Side-chain replacements in a minibinder against an actinomycete protein

The target is a pyridoxamine 5'-phosphate oxidase N-terminal domain-containing protein from Actinomycetes. The site spans strands, helices and loops, and mixes aromatic and aliphatic side chains with charged ones, many of them arginines.

The target's sequence is: MAFTDDPDGDRFFALRTFRADGTPVVTTIWLAPADGRWYGYTPARSWKVRRIEQDPRVEVARSTFAGTPTGTWQPGTARILPSHRLRVARRAMTAKYGAEFRVFVLVTLLGRFRRNGGPAVGLEIEVSGDLPLLRR

The 63-residue binder starts as: FPGMPLNDIMFAVAQMLDQPPARRAKRLPPAIRRVLDRGEPAQEVLEKMSAEEVEEVLLEILR

All structures and outcomes here are computed, so the verdicts reflect predicted interfaces and not measured affinities.

What comes of aspartate in place of Glu47, in the binder's fourth helix? The variant scores far above the start and becomes the best design so far. The starting binder cannot be placed reliably on the target, whereas Asp47 now rests against the target's Phe65 and Ala66. The charge is unchanged, so the shorter side chain may simply fit better beside this loop.

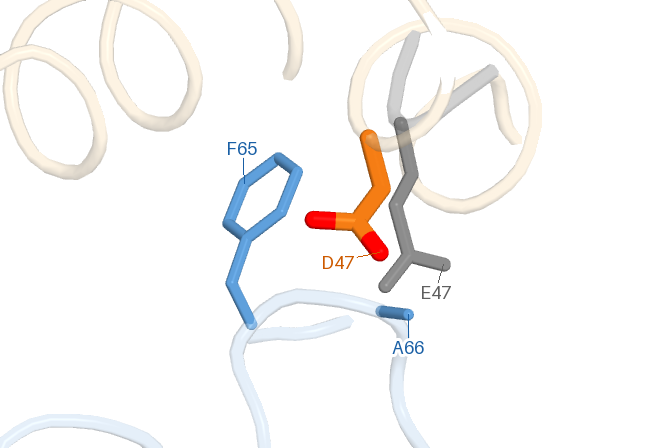
Aspartate in place of Glu47 beside target Phe65 and Ala66, with the old side chain gray, the new one orange and target residues blue. Dashes in these pictures mark polar contacts in a single prediction; the text follows the consensus of the predictions, so the two can differ.

How does tyrosine fare in place of Asp8, in the binder's first helix? The modelled interface deteriorates sharply. The aspartate forms a salt bridge with target Arg11 and lies against Trp30 and the like-charged Glu100. With tyrosine, no dependable arrangement emerges, perhaps because a neutral ring cannot supply that salt bridge.

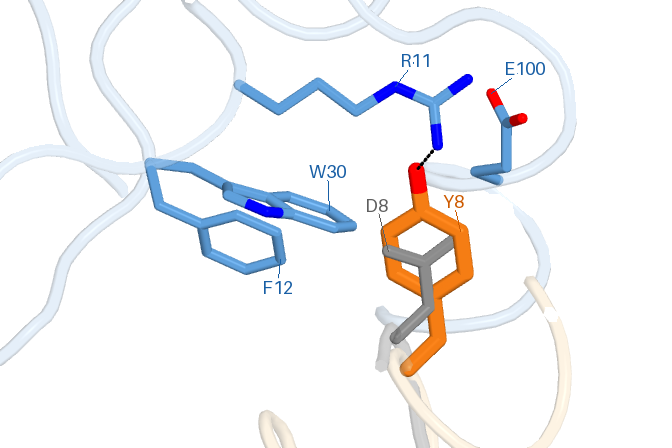
Tyrosine in place of binder Asp8, with target Arg11, Phe12, Trp30 and Glu100.

What about alanine in place of binder Asp8, together with asparagine in place of Asp47? The pair scores far below the best design so far. Alanine loses the bridge to target Arg11 and only grazes Trp30 and Glu100, while asparagine keeps target Ala66 but loses Phe65. Elsewhere, new polar contacts appear and some packing disappears. The lost bridge is again a plausible cause, but either replacement could be responsible.

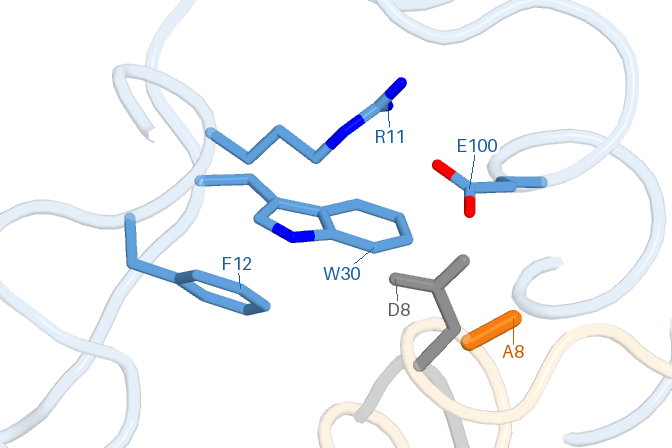
Alanine in place of binder Asp8, with target Arg11, Phe12, Trp30 and Glu100.

What happens with glycine in place of Asp18 and proline in place of Glu60? Together they are predicted to be very harmful, leaving the binder's placement uncertain. Asp18, in a binder loop, lies against target Trp47, shares a backbone hydrogen bond with it and forms a salt bridge with Lys48. Glu60 has no lasting target contact. Glycine may loosen the loop, and proline may distort the fifth helix.

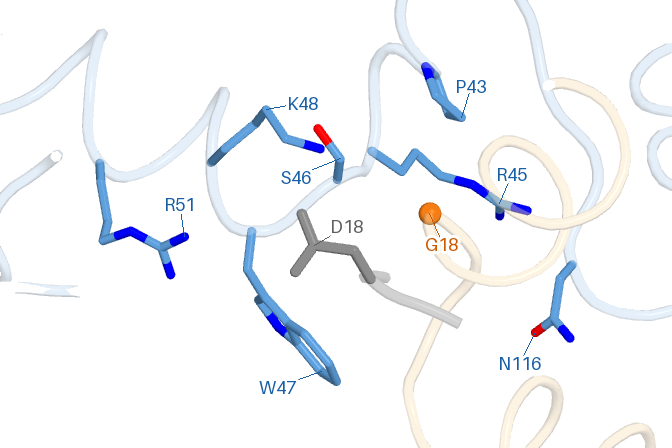
Glycine in place of Asp18, overlaid on the earlier pose, near target Ser46, Trp47 and Lys48.

And serine in place of Asp18, on its own? This also scores far below the best design so far, with no reliable placement. Serine can make hydrogen bonds but has no charge, which suggests that the aspartate's pairing with target Lys48 helps anchor the loop.

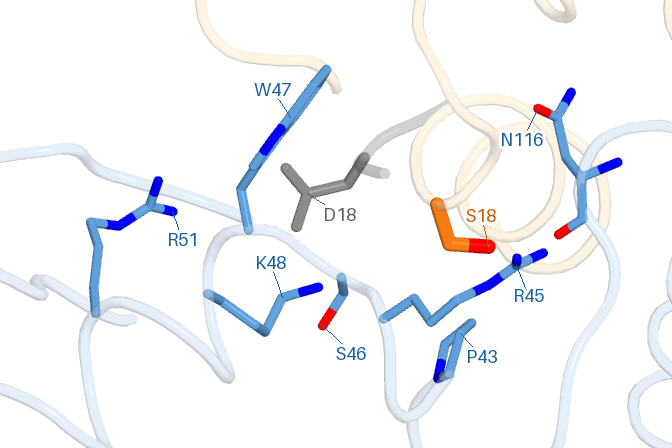
Serine in place of Asp18, overlaid on the earlier pose, near target Ser46, Trp47 and Lys48.

What does aspartate do in place of Glu44, in the binder's fourth helix? The modelled interface deteriorates, so glutamate stays. Glu44 rests against target Ala66, which aspartate hardly reaches. With the charge conserved, the loss of reach is the likely cause.

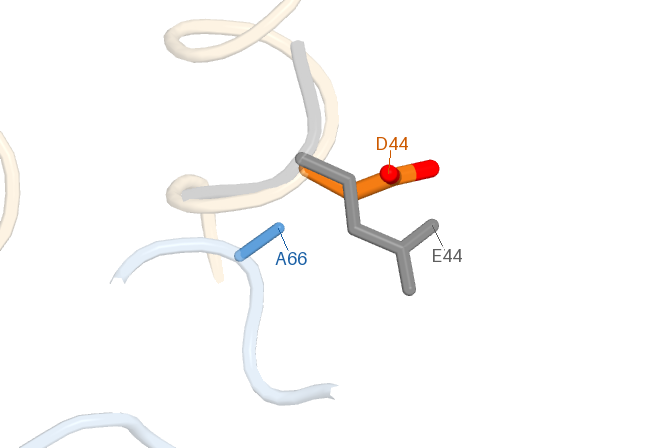
Aspartate in place of Glu44, beside target Ala66.

How does arginine in place of Met10, in the binder's first helix, compare? It scores above the best design so far and is carried forward. Both side chains lie against target Phe65, as arginine's long stem and flat tip allow. Binder Asn7 gains contact with Phe65 and binder Phe11 with target Thr28, while binder Glu44 slips from target Ala66. The benefit may come from how the whole helix settles.

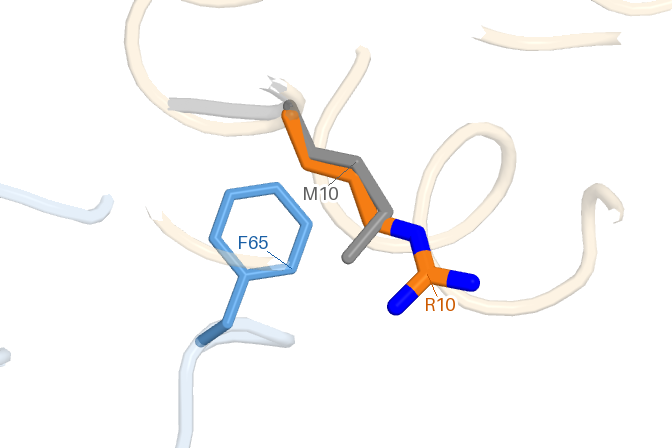
Arginine in place of Met10, beside target Phe65.

What follows from alanine in place of Arg10 and isoleucine in place of Gly39? The modelled interface deteriorates greatly, and the binder has no convincing position. Alanine removes most of the side chain that meets target Phe65. Isoleucine adds a branched side chain to a loop where glycine only brushes target Arg19. The two effects cannot be separated.

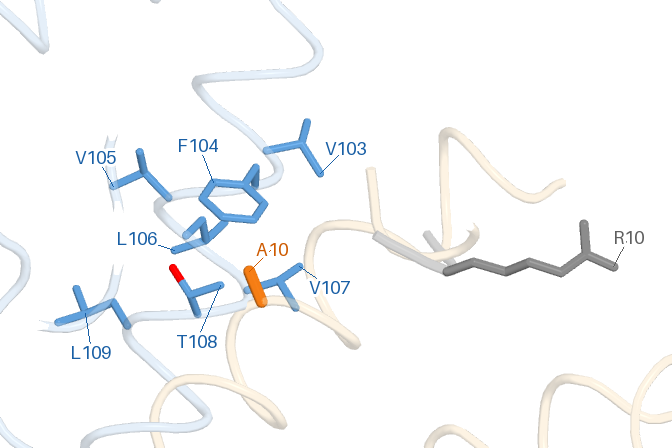
Alanine in place of Arg10, overlaid on the earlier pose, with target residues Val103 through Leu109.

What about isoleucine in place of Ala12 and glutamate in place of Pro21? The modelled interface improves, and both join the best design so far. In the first helix, Ala12 meets only target Phe104, while isoleucine also reaches Val103 and Val107, covering more of a hydrophobic patch. In the second helix, proline has no steady partner, while glutamate touches target Arg115 and Asn116 and forms a salt bridge with Arg45. Binder Phe1 and Met4 gain contacts too, though Gln15 and Gln19 each lose one. Either replacement could account for the gain.

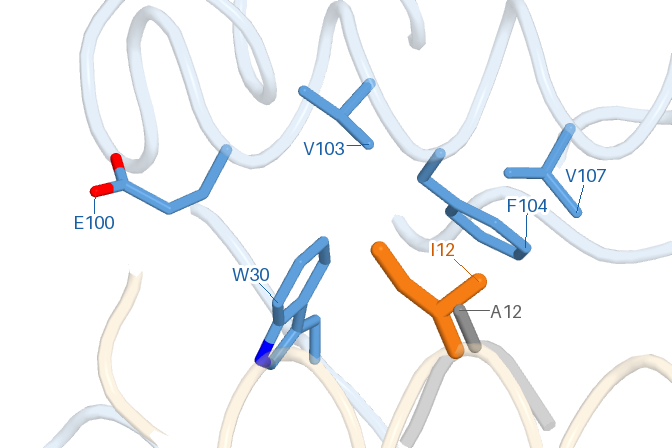
Isoleucine in place of Ala12, with target Trp30, Glu100, Val103, Phe104 and Val107.

Does tryptophan in place of Gly39 change anything? It is predicted to be harmless but no better, and is not kept. The loop's backbone hydrogen bond to target Arg19, which needs no side chain, survives. The ring adds contact with target Trp47 to no evident advantage.

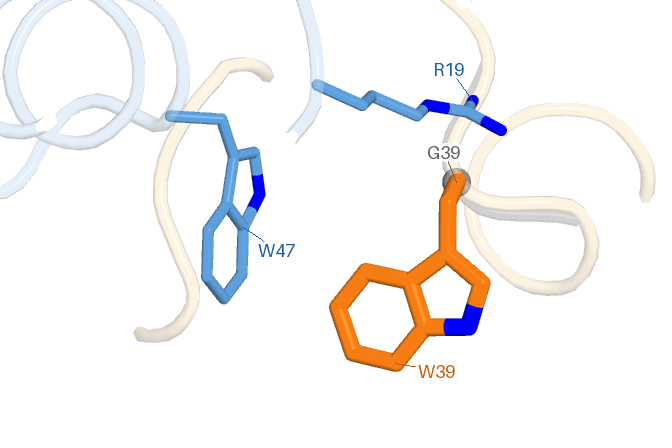
Tryptophan in place of Gly39, with target Arg19 and Trp47.

How does arginine fare in place of Pro5, in the binder's opening loop? It scores about level with the best design so far, so proline stays. Proline rests on target Glu100. Arginine forms a salt bridge with that residue but also lies against target Arg11, so attraction and repulsion may cancel.

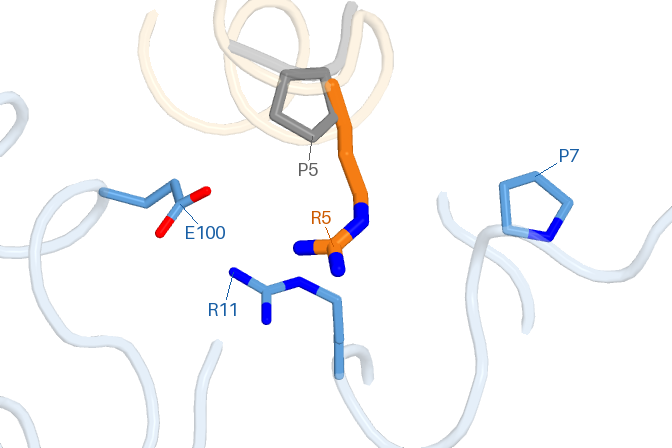
Arginine in place of Pro5, with target Pro7, Arg11 and Glu100.

What comes of arginine in place of Gln19 and alanine in place of Asp47? The modelled interface holds steady, and neither is adopted. In the binder's loop, arginine keeps glutamine's contact with target Pro43 but loses Ser46 and a hydrogen bond to the Asn116 backbone. Alanine still meets target Phe65 and Ala66, suggesting that compactness matters more than charge at binder position 47.

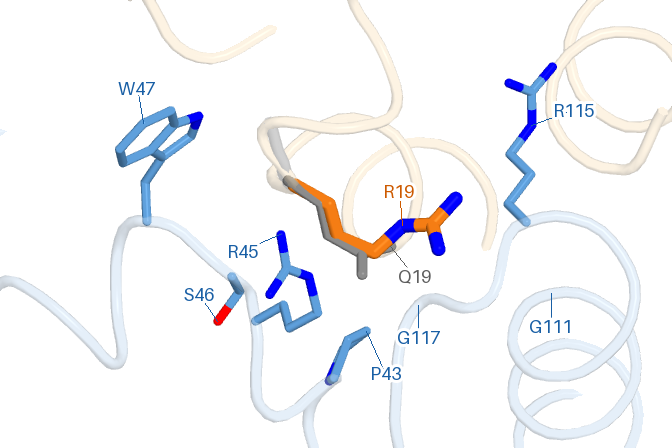
Arginine in place of Gln19, with target residues including Pro43, Arg45, Ser46 and Trp47.

What does leucine do in place of Phe11, in the binder's first helix? It is predicted to be harmless, without displacing phenylalanine. The ring sits among target Phe12, Thr28, Ile29, Trp30, Phe65 and Phe104, and leucine keeps all but the last. Binder Gln15 shifts its hydrogen bonding from target Thr28 to Tyr41 and Thr42. This largely hydrophobic pocket apparently does not require an aromatic occupant.

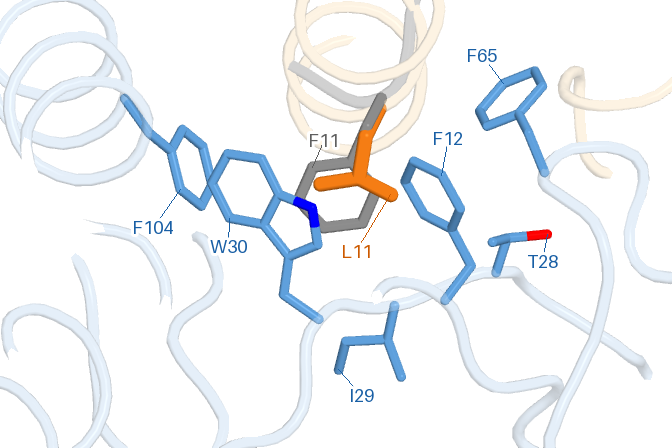
Leucine in place of Phe11, among target Phe12, Thr28, Ile29, Trp30, Phe65 and Phe104.

What happens with glycine in place of Arg10 and threonine in place of Asp18? The variant scores far below the best design so far. Glycine scarcely meets target Phe65. Threonine touches target Ser46 and Trp47 but loses the hydrogen bonds to Trp47 and Lys48, along with the salt bridge, and binder Pro20 and Glu21 lose contacts too. This fits the other results at position 18, though glycine may also weaken the first helix.

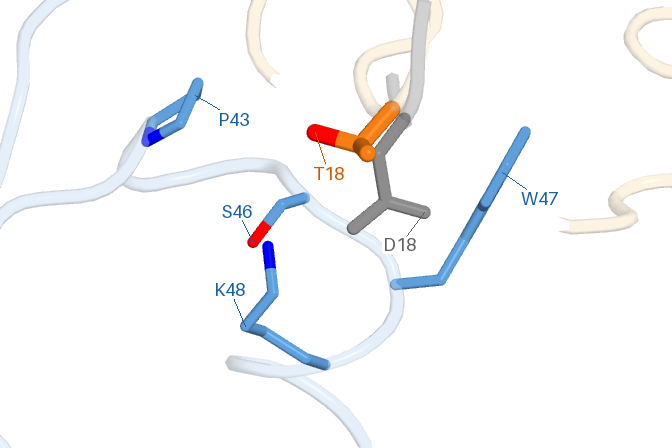
Threonine in place of Asp18, with target Pro43, Ser46, Trp47 and Lys48.

How do glutamate in place of Asn7 and lysine in place of Glu44 compare? The pair scores about the same as the best design so far and is set aside. In the first helix, glutamate keeps contact with target Phe12 and Phe65 but loses asparagine's hydrogen bond to the target's Asp8. Lysine reaches target Ala66, which Glu44 by now only skims, so length may count for more than charge there.

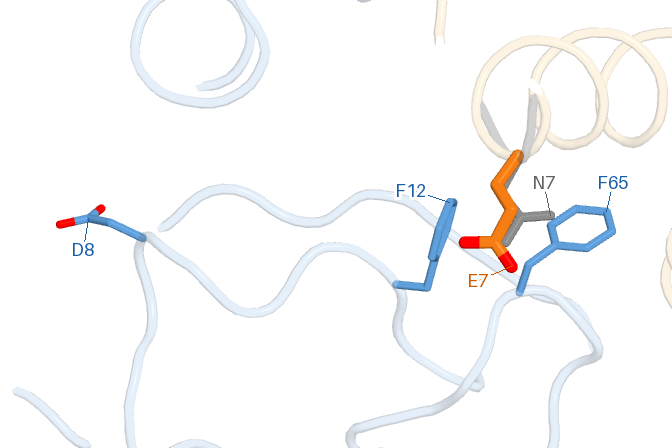
Glutamate in place of Asn7, with target Asp8, Phe12 and Phe65.

And methionine in place of Phe11? The modelled interface neither improves nor deteriorates, and phenylalanine remains. Like leucine, methionine retains every pocket contact except target Phe104, and binder Gln15 changes partners in the same way. A flexible hydrophobic chain seems to fill the space adequately.

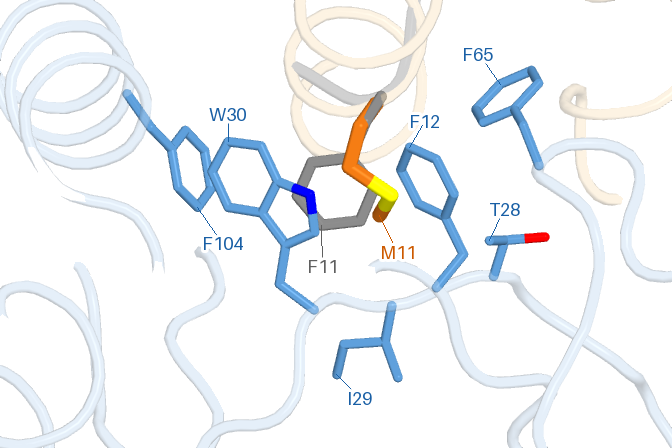
Methionine in place of Phe11, among target Phe12, Thr28, Ile29, Trp30, Phe65 and Phe104.

What follows from tyrosine in place of Glu21 and glutamate in place of Leu62? The combination is predicted to be harmless, with no gain to carry forward. Tyrosine touches only target Arg115, giving up Asn116 and the bridge to Arg45. In the fifth helix, glutamate loses leucine's contact with target Leu110 but keeps its backbone hydrogen bond to Arg114. The bridge therefore looks dispensable, at least in this combination.

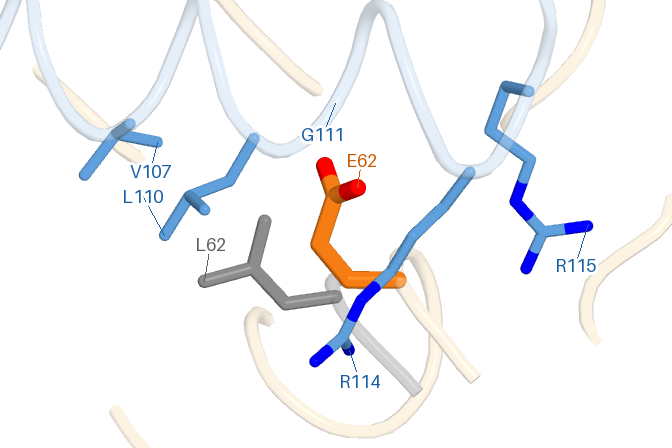
Glutamate in place of Leu62, with target Val107, Leu110, Gly111, Arg114 and Arg115.

What does valine do in place of Ile61, in the binder's fifth helix? It scores on a par with the best design so far, and isoleucine stays. Isoleucine lies against target Asn116 and hydrogen bonds to it through the backbone, whereas valine has no persistent contact. Binder Leu62 gains contact with target Val107, which may compensate.

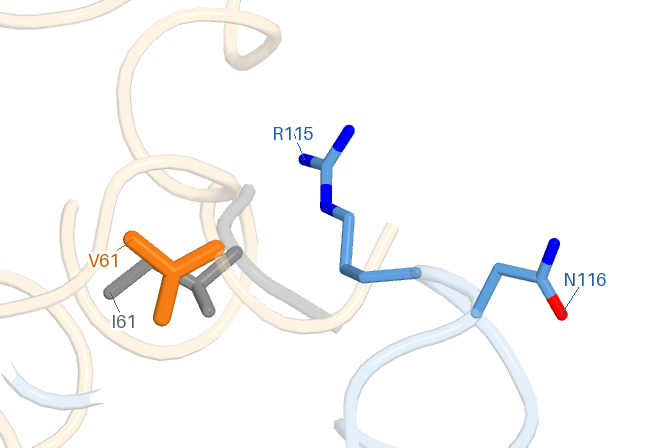
Valine in place of Ile61, with target Arg115 and Asn116.

Which design is best overall? It has arginine in place of Met10, isoleucine in place of Ala12, glutamate in place of Pro21 and aspartate in place of Glu47. It scores far above the start, and its interface is predicted with confidence.

Its sequence is: FPGMPLNDIRFIVAQMLDQPEARRAKRLPPAIRRVLDRGEPAQEVLDKMSAEEVEEVLLEILR

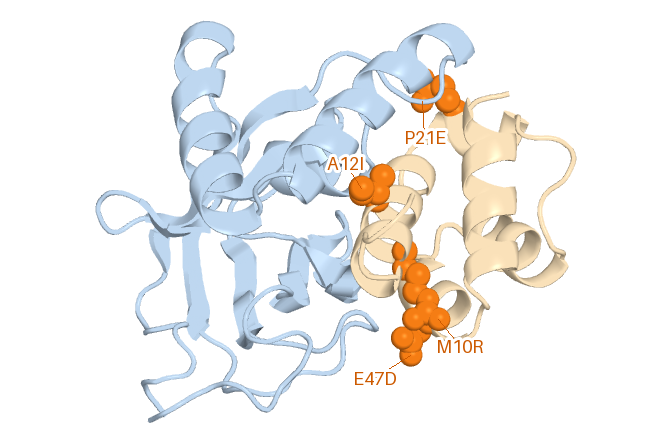
The whole final complex, with the target pale blue, the binder pale orange and side chains that differ from the start as orange spheres.

What does this target want from a binder? The predictions favor two acidic anchors: binder Asp8 facing target Arg11, and binder Asp18 against target Trp47 and Lys48. Between them, the first helix carries much of the packing. Position 11 suits a sizeable hydrophobic side chain, whether phenylalanine, leucine or methionine, and arginine is preferred to methionine at position 10, beside target Phe65. Ile12, on the target's hydrophobic helix, and Glu21 are favored as a pair. Next to target Phe65 and Ala66, the predictions lean toward a compact side chain at binder position 47 and a longer one at 44.

The main things to avoid are replacing either anchor, putting glutamate at 47 and shortening 44 to aspartate. Very small residues at 10, isoleucine at 39, asparagine at 47 and proline at 60 are suspect, though each appears only in a pair. Binder positions 5, 7, 19, 21, 61 and 62 accept some variation, and extra contact, as with tryptophan at 39, does not by itself improve the modelled interface.